# Side-chain swaps in an antibody Fv against a Treponema HPt domain protein

Target, a histidine-containing phosphotransfer (HPt) domain protein from Treponema: MSEIFNKKIALEMVGDDSELLSILVQAFLSVEFSPEKLNELVLSKKNAQAASYVHRVKGAARQLAMEKLAQTGQKLEDVLREKNTGEVQKLQKLIDDFCECYAESLKTIQKEAG

Starting Fv: VH: QVQLQESGPGLVKPSETLSLTCTVSGFTGERFQDHWVRQAPGKGLEWLGVIYSNGGARYNTPFTSRLTISVDTSKNQFSLKLSSVTAADTAVYYCARPTKPGRIHWGQGTLVTVSS VL: EIVLTQSPDFQSVTPKEKVTITCRASQSVLKALHWYQQKPDQSPKLLIKHGTELMSGIPSRFSGSGSGTDFTLTINSLEAEDAATYYCQQIIEFPFTFGQGTKLEIK

A model of the two together, with the target as the first chain:
């Protein structure tokens, strides 16, 4: 169930409302996520701000059935908010995984949703 | 024709768990999102949460510690459990599902009263 | 969370008059805003989706306009059957909040 993005699935989830899907894609693209900004927030020990930044991407992804991005974002957000302290030594890997998944997701949504 | 019907006890005692089921008929898709909305007597609509066909759920902030929404796709049902209820949870509870072509189907609503 | 503020809360209106209800969002919701009508003891009924799209079966006297933060529902010639409470709802981000409602009554 770790989908990157599939337009047919996303349409089904919103009841085939293609205009709503277009609005949600526009909202996702407008987040303007930057891996550099995320890394800078973490390096500056601004973990709460980093978590909020990830949370916005995760929320947009969930509405578009971008389940892999939402899942990787949830794992990262939990560590940044200290809700999963057993994973703190993996923080950089979680950041890298999320950023890689974002880049792949962005490419896929631009190709599939145009 | 898609139809939604809420069912469950109309009376719940304070501190107990409110439990409702929404049964969906006439739907043929595999992907959906299902909503619970409530309305206290004389008050406005309050969105409670959503569950997706994959089992992921999101809840309105005041309810994150007390609310569980679940789905049973084999029975075409989704459920709401709200724990530790008080008189403030007395409301008409609605279930709703967006469907094609851009429609939203609502149940008729069921009143749940929280009282000793 | 996005707060939707409707205006007015209540209006007593004469049939055949034009009625305007507004919904202001605390941040942009693009066009992801729905208008509902709810009559006593009934479930909400979707009137307008995406700010401006009139649903099938809804009388043409209803119209919606706006995008971003400012939305308007208009009833161009009110009929007695339009006495109801009207709600806006945003669906751009969780939680999917409603406005507080606008109750219309017939004089």
């Amino acid at each position: 169930m770790s989908e990157i993005f599939n337009k047919k699935i996303a349409l089904e989830m919103v009841g085939d409302d293609s205009e709503l899907l277009s609005i949600l894609v526009q909202a996702f693209l407008s987040v303007e996520f930057s891996p550099e900004k995320l890394n800078e927030l973490v390096l500056s020990k601004k973990n709460a701000q980093a978590a909020s930044y990830v949370h916005r991407v995760k929320g947009a992804a969930r509405q578009l059935a971008m389940e892999k991005l939402a899942q990787t974002g949830q794992k990262l957000e939990d560590v940044l908010r200290e809700k999963n302290t057993g994973e703190v030594q993996k923080l950089q890997k979680l950041i890298d995984d999320f950023c890689e998944c974002y880049a792949e997701s962005l490419k896929t949504i631009q190709k599939e949703a145009g | 024709q898609v139809q939604l019907q809420e069912s469950g006890p109309g009376l719940v005692k304070p501190s107990e768990t409110l439990s409702l089921t929404c049964t969906v008929s006439g739907f043929t898709g595999e992907r959906f999102q299902d909503h619970w909305v409530r309305q206290a007597p004389g008050k406005g609509l309050e969105w409670l949460g959503v569950i997706y066909s994959n089992g992921g759920a999101r809840y309105n902030t005041p309810f994150t510690s007390r609310l569980t929404i679940s789905v049973d796709t084999s029975k075409n049902q989704f459920s709401l459990k709200l724990s530790s209820v008080t008189a403030a949870d007395t409301a008409v509870y609605y279930c709703a599902r967006p469907t094609k072509p851009g429609r939203i189907h609502w149940g008729q609503g069921t009143l749940v009263t929280v009282s000793s | 969370e996005i707060v939707l503020t409707q205006s007015p809360d209540f209006q007593s209106v004469t049939p055949k008059e034009k009625v305007t209800i507004t919904c202001r969002a605390s941040q942009s919701v693009l066009k992801a805003l729905h208008w509902y009508q709810q009559k006593p003891d009934q479930s909400p009924k979707l009137l307008i989706k995406h700010g401006t799209e009139l649903m099938s079966g809804i009388p043409s006297r209803f119209s919606g306009s706006g995008s971003g933060t400012d939305f308007t529902l208009t009833i161009n010639s009110l009929e007695a059957e339009d006495a109801a409470t009207y709600y806006c709802q945003q669906i751009i981000e969780f939680p999917f909040t409603f406005g507080q409602g606008t109750k219309l009554e017939i004089k």

The site was mostly helical. The heavy chain met target Ile9, Glu12, Met13 and the loop at Gly15. The light chain faced the target's acidic Asp17 and Glu19, its hydrophobic Leu20, Ile23 and Ala27, and its Gln63.

Binder residues are marked heavy or light, and all others belong to the target. Numbering is sequential along each chain, not by an antibody scheme. Each step was compared with the reference, the best design up to that point. All structures and outcomes were predicted by computation, and none was tested experimentally.

## Step 1: lysine in place of light Leu30

Light Leu30, in CDR-L1, rested against Ile23, Gln26 and Ala27. The lysine variant was predicted to be detrimental. It could not be placed reliably, but a charged side chain probably suited this largely nonpolar patch poorly.

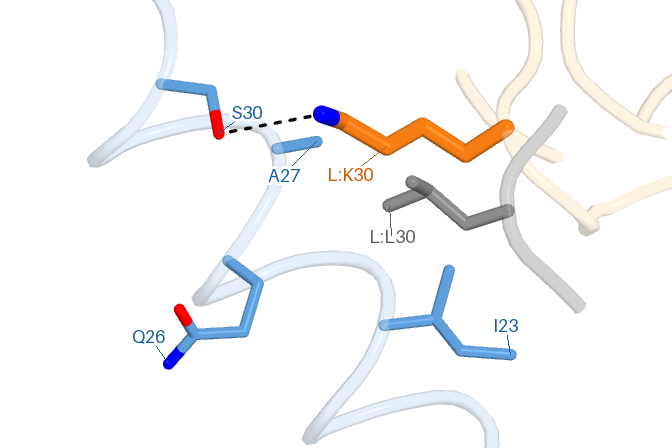
Lysine (orange) in place of light Leu30 (gray), with target Ile23, Gln26, Ala27 and Ser30 in blue. Here and below, any dashes link polar atoms that lie close in one sampled model; some don't hold up in repeat predictions, and the text doesn't count them.

## Step 2: isoleucine in place of light Lys31

Light Lys31, in CDR-L1, only grazed Glu19 and Ile23. Isoleucine shifted predicted binding unfavorably. The resulting pose was uncertain, though losing a positive charge near Glu19 may have mattered.

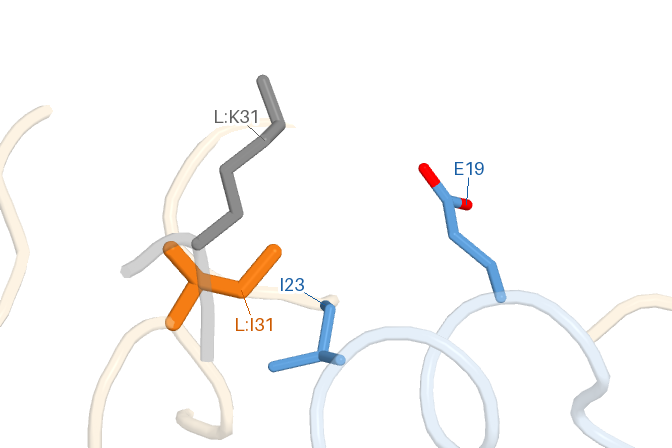
Isoleucine in place of light Lys31, with target Glu19 and Ile23.

## Step 3: arginine in place of light His50

Light His50, in CDR-L2, hydrogen-bonded to Asp17 and Glu19 and lay against Glu19, Leu20 and Ile23. With arginine, the binder was predicted to grip far better, and this variant became the reference.

Arginine touched all four residues and formed salt bridges with both acids, which probably helped in this background. Elsewhere, heavy Arg58 reached His55, heavy Arg31 left Met13, and hydrogen bonds from heavy Asn54 to Glu67 and heavy Lys100 to Gly15 were lost.

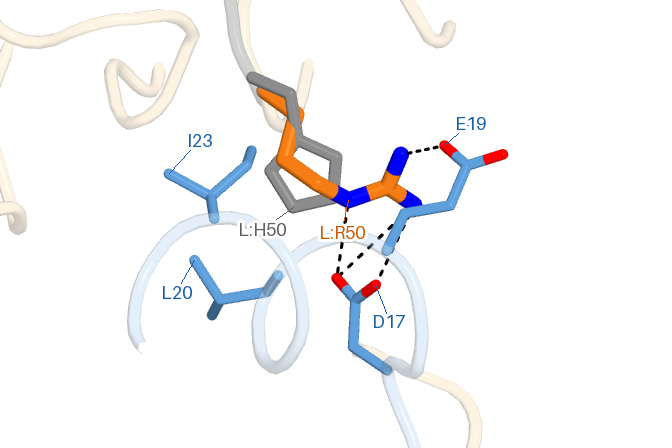
Arginine in place of light His50, with target Asp17, Glu19, Leu20 and Ile23.

## Step 4: methionine in place of light Ala32

Light Ala32, in CDR-L1, made slight contact with Leu20 and Ile23. Predicted affinity dropped sharply with methionine. No dependable pose emerged; the likeliest explanation was too little room for a long side chain.

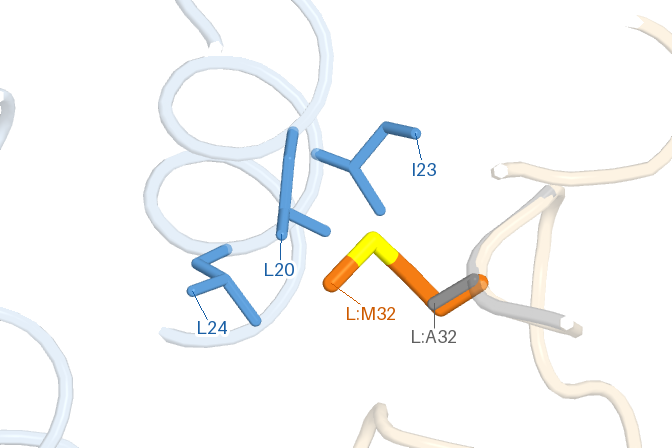
Methionine in place of light Ala32, laid onto the earlier design's pose, with target Leu20, Ile23 and Leu24.

## Step 5: arginine in place of light Glu93

Light Glu93, in CDR-L3, brushed Gln63. The computed verdict on arginine was unfavorable. It made only glancing contact with Val31 and Gln63, which explained little, although its charge may have been unwelcome near target Arg56.

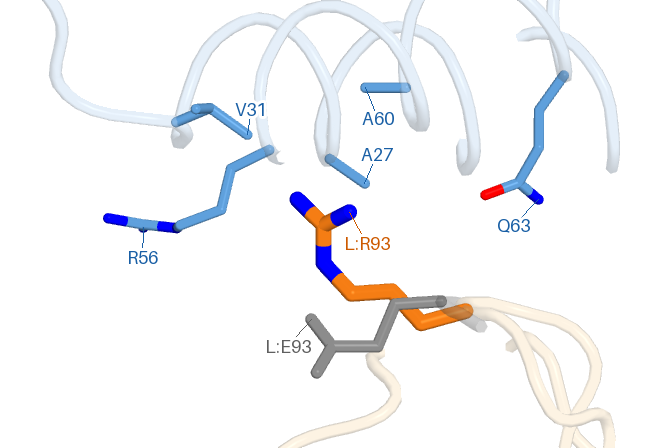
Arginine in place of light Glu93, with target Val31, Arg56 and Gln63.

## Step 6: tyrosine in place of heavy Arg31

Heavy Arg31, in CDR-H1, leaned on Ile9 and Glu12, and its backbone hydrogen-bonded to Glu12. Tyrosine, placed in the reference, shifted predicted binding favorably and was carried forward.

The same contacts persisted, while heavy Asn54 regained its bond to Glu67 and light Leu30 settled against Ala27. The contacts at the swapped position did not explain the gain, but a rigid ring may have covered Ile9 better than a flexible, charged chain.

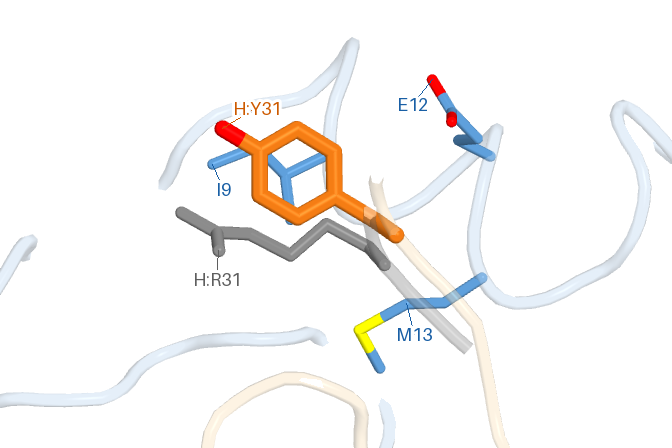
Tyrosine in place of heavy Arg31, with target Ile9, Glu12 and Met13.

## Step 7: leucine in place of light Phe94

Light Phe94, in CDR-L3, lay across Gly59, Arg62 and Gln63. With leucine, the modelled grip was about the same, and the reference stood. Leucine only skimmed Gln63, suggesting that the ring's wider contact contributed little.

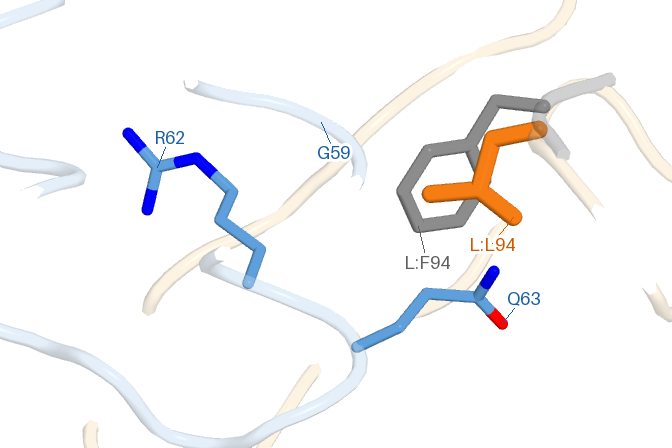
Leucine in place of light Phe94, with target Gly59, Arg62 and Gln63.

## Step 8: phenylalanine in place of light Ile91

Light Ile91, in CDR-L3, sat against Leu20. Predicted affinity fell steeply with phenylalanine. The new residue still met Leu20 and added a backbone hydrogen bond to Gln63. Heavy Lys100 gained contact with Gly15, but light Arg50 no longer packed against Asp17. The bulkier ring probably crowded this part of the interface.

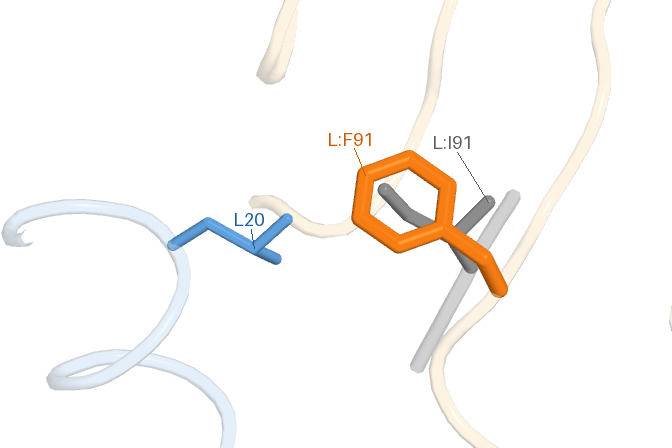
Phenylalanine in place of light Ile91, with target Leu20.

## Step 9: aspartate in place of light Lys49

Light Lys49, a framework residue, had formed a salt bridge with Asp17 at the start but touched it only lightly in the reference. The aspartate variant was predicted to be strongly detrimental.

It put a negative charge beside Asp17, and repulsion probably disturbed the fit around that loop. Heavy Pro101 came against Asp16 and Asp17, heavy Lys100 left Asp16, and heavy Gly102 lost its backbone bond to Gly15.

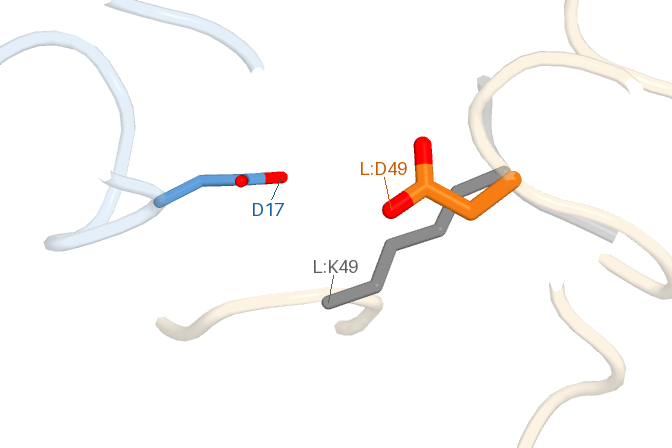
Aspartate in place of light Lys49, with target Asp17.

## Step 10: histidine in place of heavy Glu30

Heavy Glu30, in CDR-H1, hydrogen-bonded to Glu12 through its backbone. Histidine left predicted binding where it was and was not kept. The bond survived, presumably because it did not depend on the side chain.

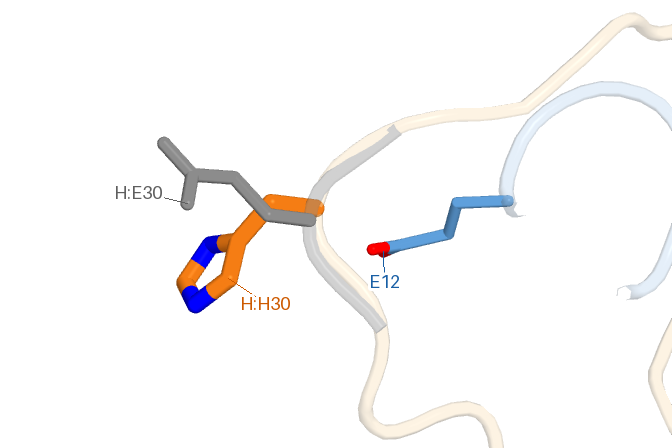
Histidine in place of heavy Glu30, with target Glu12.

## Step 11: methionine in place of heavy Tyr31

Heavy Tyr31 covered Ile9 and Glu12 and made a backbone hydrogen bond to Glu12. With methionine, the binder was expected to grip worse.

Methionine touched both residues and Met13, and heavy Lys100 gained a salt bridge with Asp16, but the backbone bond disappeared. Losing that bond and the ring apparently outweighed the added contacts.

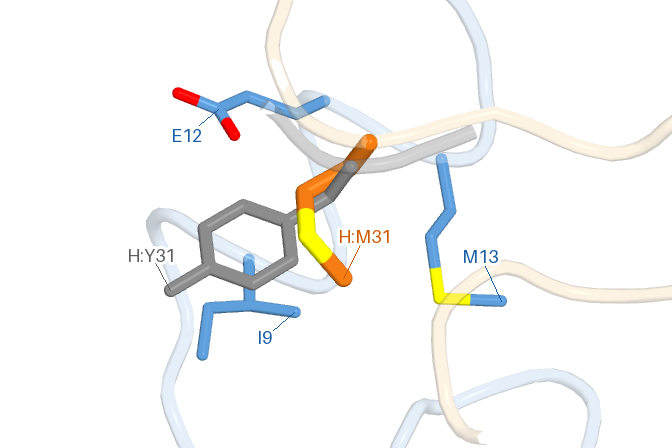
Methionine in place of heavy Tyr31, with target Ile9, Glu12 and Met13.

## Step 12: histidine in place of heavy Thr99

Heavy Thr99, in CDR-H3, scarcely reached Gly15. The swap was predicted to be inconsequential, so threonine stayed. Histidine's contact was just as marginal, which probably left it little influence.

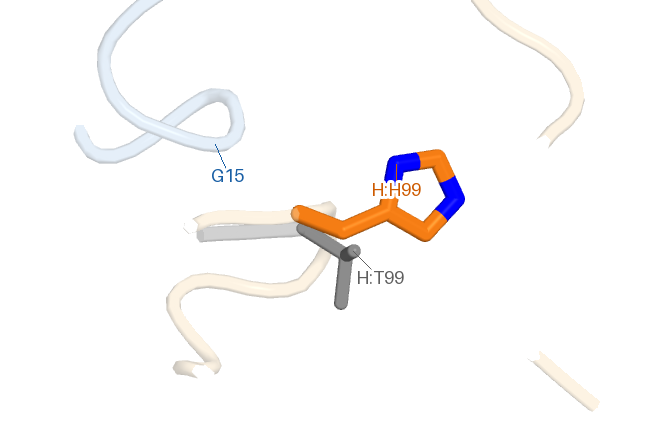
Histidine in place of heavy Thr99, with target Gly15.

## Step 13: asparagine in place of heavy Arg58

Heavy Arg58, in CDR-H2, hydrogen-bonded to His55 but sat near the positive charge of target Lys58. Asparagine moved predicted binding in a favorable direction, giving a new reference.

Both the asparagine and the backbone of heavy Ala57 hydrogen-bonded to Arg62. Light Glu93 gained a salt bridge with Arg56, and heavy Lys100 met Gly15. A shorter, neutral side chain likely relieved repulsion from this basic helix.

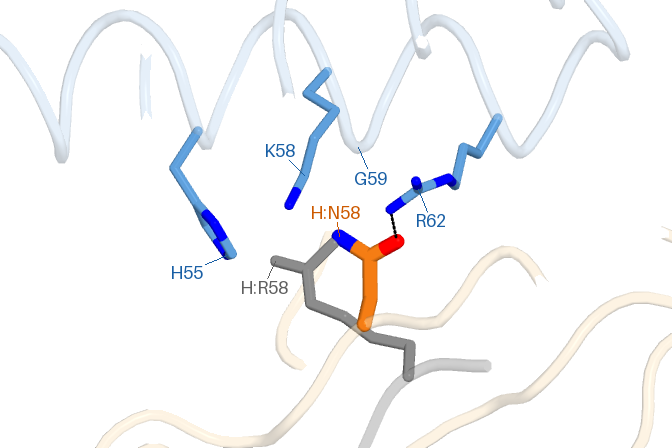
Asparagine in place of heavy Arg58, with target His55, Lys58, Gly59 and Arg62.

## Step 14: serine in place of light Ile91

Light Ile91 still rested on Leu20. Predicted affinity was flat with serine, and the reference stood. Serine gave up Leu20 and made a backbone hydrogen bond to Gln63. Phenylalanine had made that bond too, so size probably separated their outcomes.

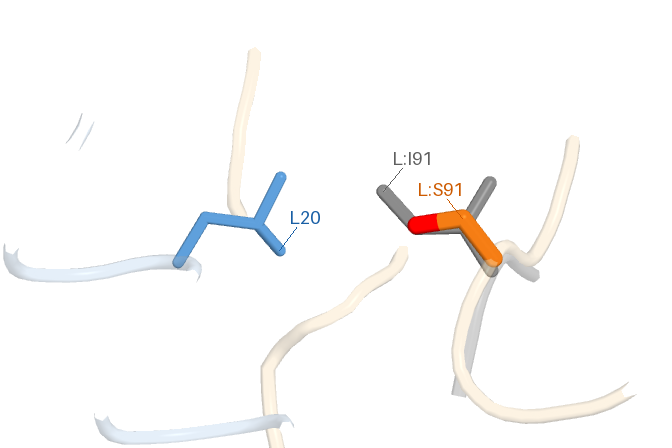
Serine in place of light Ile91, with target Leu20.

## Step 15: tyrosine in place of light Phe94

Light Phe94 now lay against Gly59 and Gln63. The tyrosine variant was computed to be neutral and was not adopted. It kept both contacts, and its hydroxyl seemed to add nothing.

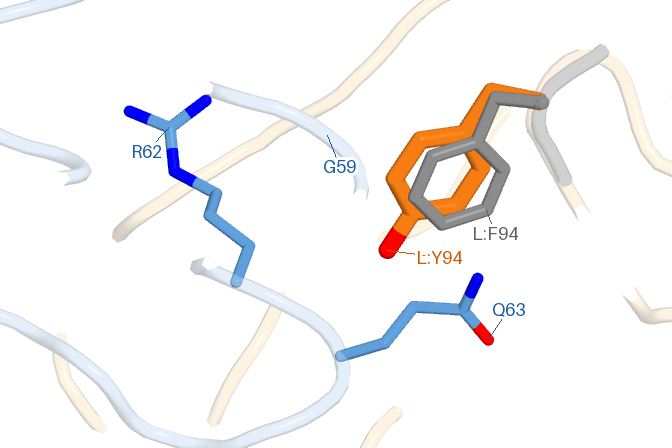
Tyrosine in place of light Phe94, with target Gly59, Arg62 and Gln63.

## Step 16: histidine in place of light Arg50

Light Arg50 formed salt bridges with Asp17 and Glu19 and also touched Leu20 and Ile23. Restoring histidine left predicted binding about where it was, and arginine stayed.

Histidine hydrogen-bonded to both acids and lay against Glu19 and Ile23, while heavy Lys100 lost contact with Gly15. The contacts did not explain the contrast with step 3. The two intervening heavy-chain swaps may have made the salt bridges less important.

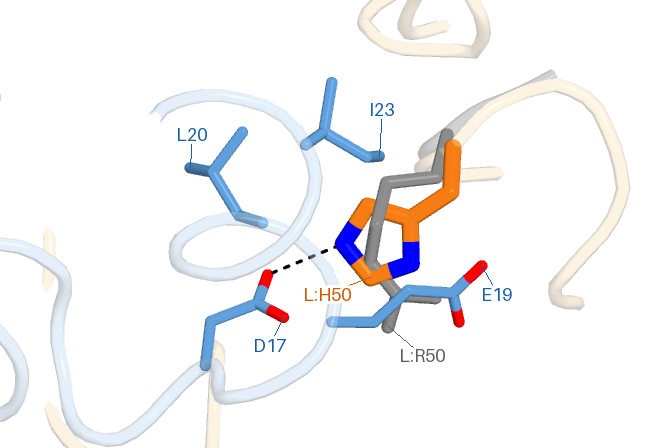
Histidine in place of light Arg50, with target Asp17, Glu19, Leu20 and Ile23.

## Step 17: lysine in place of heavy Glu30

Heavy Glu30 still held Glu12 through its backbone. With lysine, the predicted grip was much the same, and the swap was not kept. The bond remained and heavy Asn54 packed against Glu67. Tolerance of a reversed charge again suggested that this side chain mattered little.

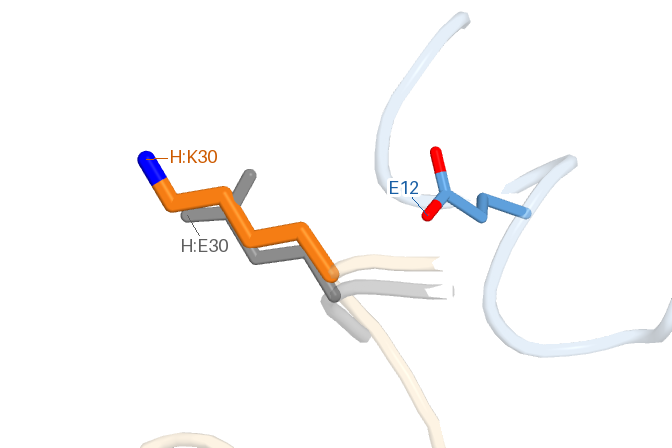
Lysine in place of heavy Glu30, with target Glu12.

## Step 18: glycine in place of heavy Tyr59

Heavy Tyr59, in CDR-H2, had no lasting contact with the target. Predicted affinity stayed level with glycine, and the reference was unchanged. Glycine made no steady contact either, so the position probably lay outside the interface.

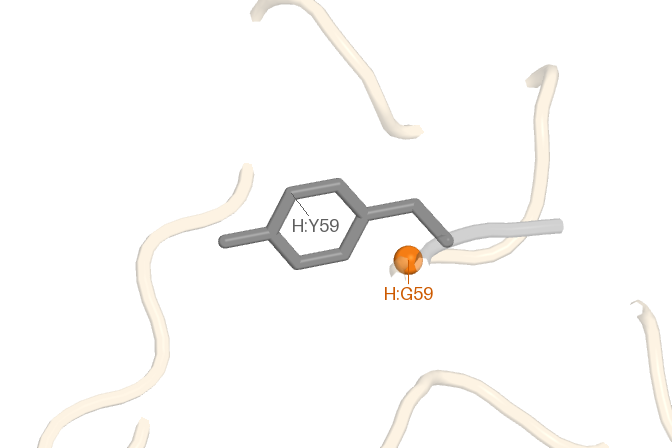
Glycine in place of heavy Tyr59, with no target residue near enough to draw.

## The resulting design

The best design carried arginine in place of light His50, tyrosine in place of heavy Arg31 and asparagine in place of heavy Arg58. It was predicted to bind far better than the start, and its interface was modelled with confidence.

Final Fv: VH: QVQLQESGPGLVKPSETLSLTCTVSGFTGEYFQDHWVRQAPGKGLEWLGVIYSNGGANYNTPFTSRLTISVDTSKNQFSLKLSSVTAADTAVYYCARPTKPGRIHWGQGTLVTVSS VL: EIVLTQSPDFQSVTPKEKVTITCRASQSVLKALHWYQQKPDQSPKLLIKRGTELMSGIPSRFSGSGSGTDFTLTINSLEAEDAATYYCQQIIEFPFTFGQGTKLEIK

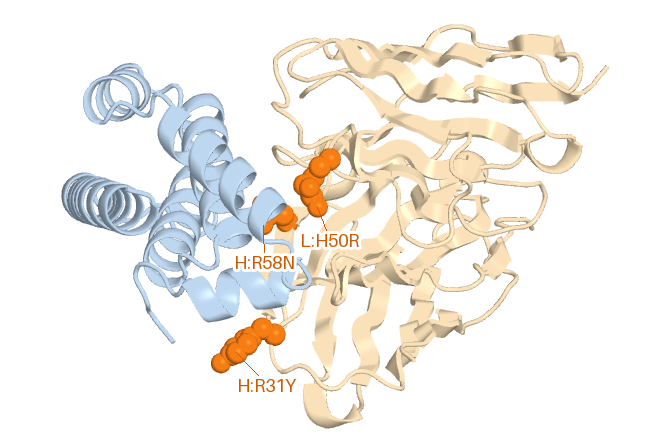
The final complex, with the target pale blue, the binder pale orange and side chains that differ from the start as orange spheres.

## What the predictions favored

Facing Asp17 and Glu19, the predictions favored positive or hydrogen-bonding side chains: lysine at light 31 and 49, and arginine at light 50, although histidine did about as well there in the final background. The basic helix bearing Arg56, Lys58 and Arg62 was better matched by neutral, polar asparagine at heavy 58 and acidic glutamate at light 93 than by arginine at either.

Against the hydrophobic surfaces, they favored aromatic tyrosine at heavy 31, nonpolar leucine at light 30, small alanine at light 32, and isoleucine or the smaller serine at light 91. Heavy 30, 59 and 99 and light 94 tolerated the swaps tried. The changes most to be avoided, judging by their predicted losses, were added bulk near Leu20 at light 32 or 91 and a negative charge beside Asp17 at light 49.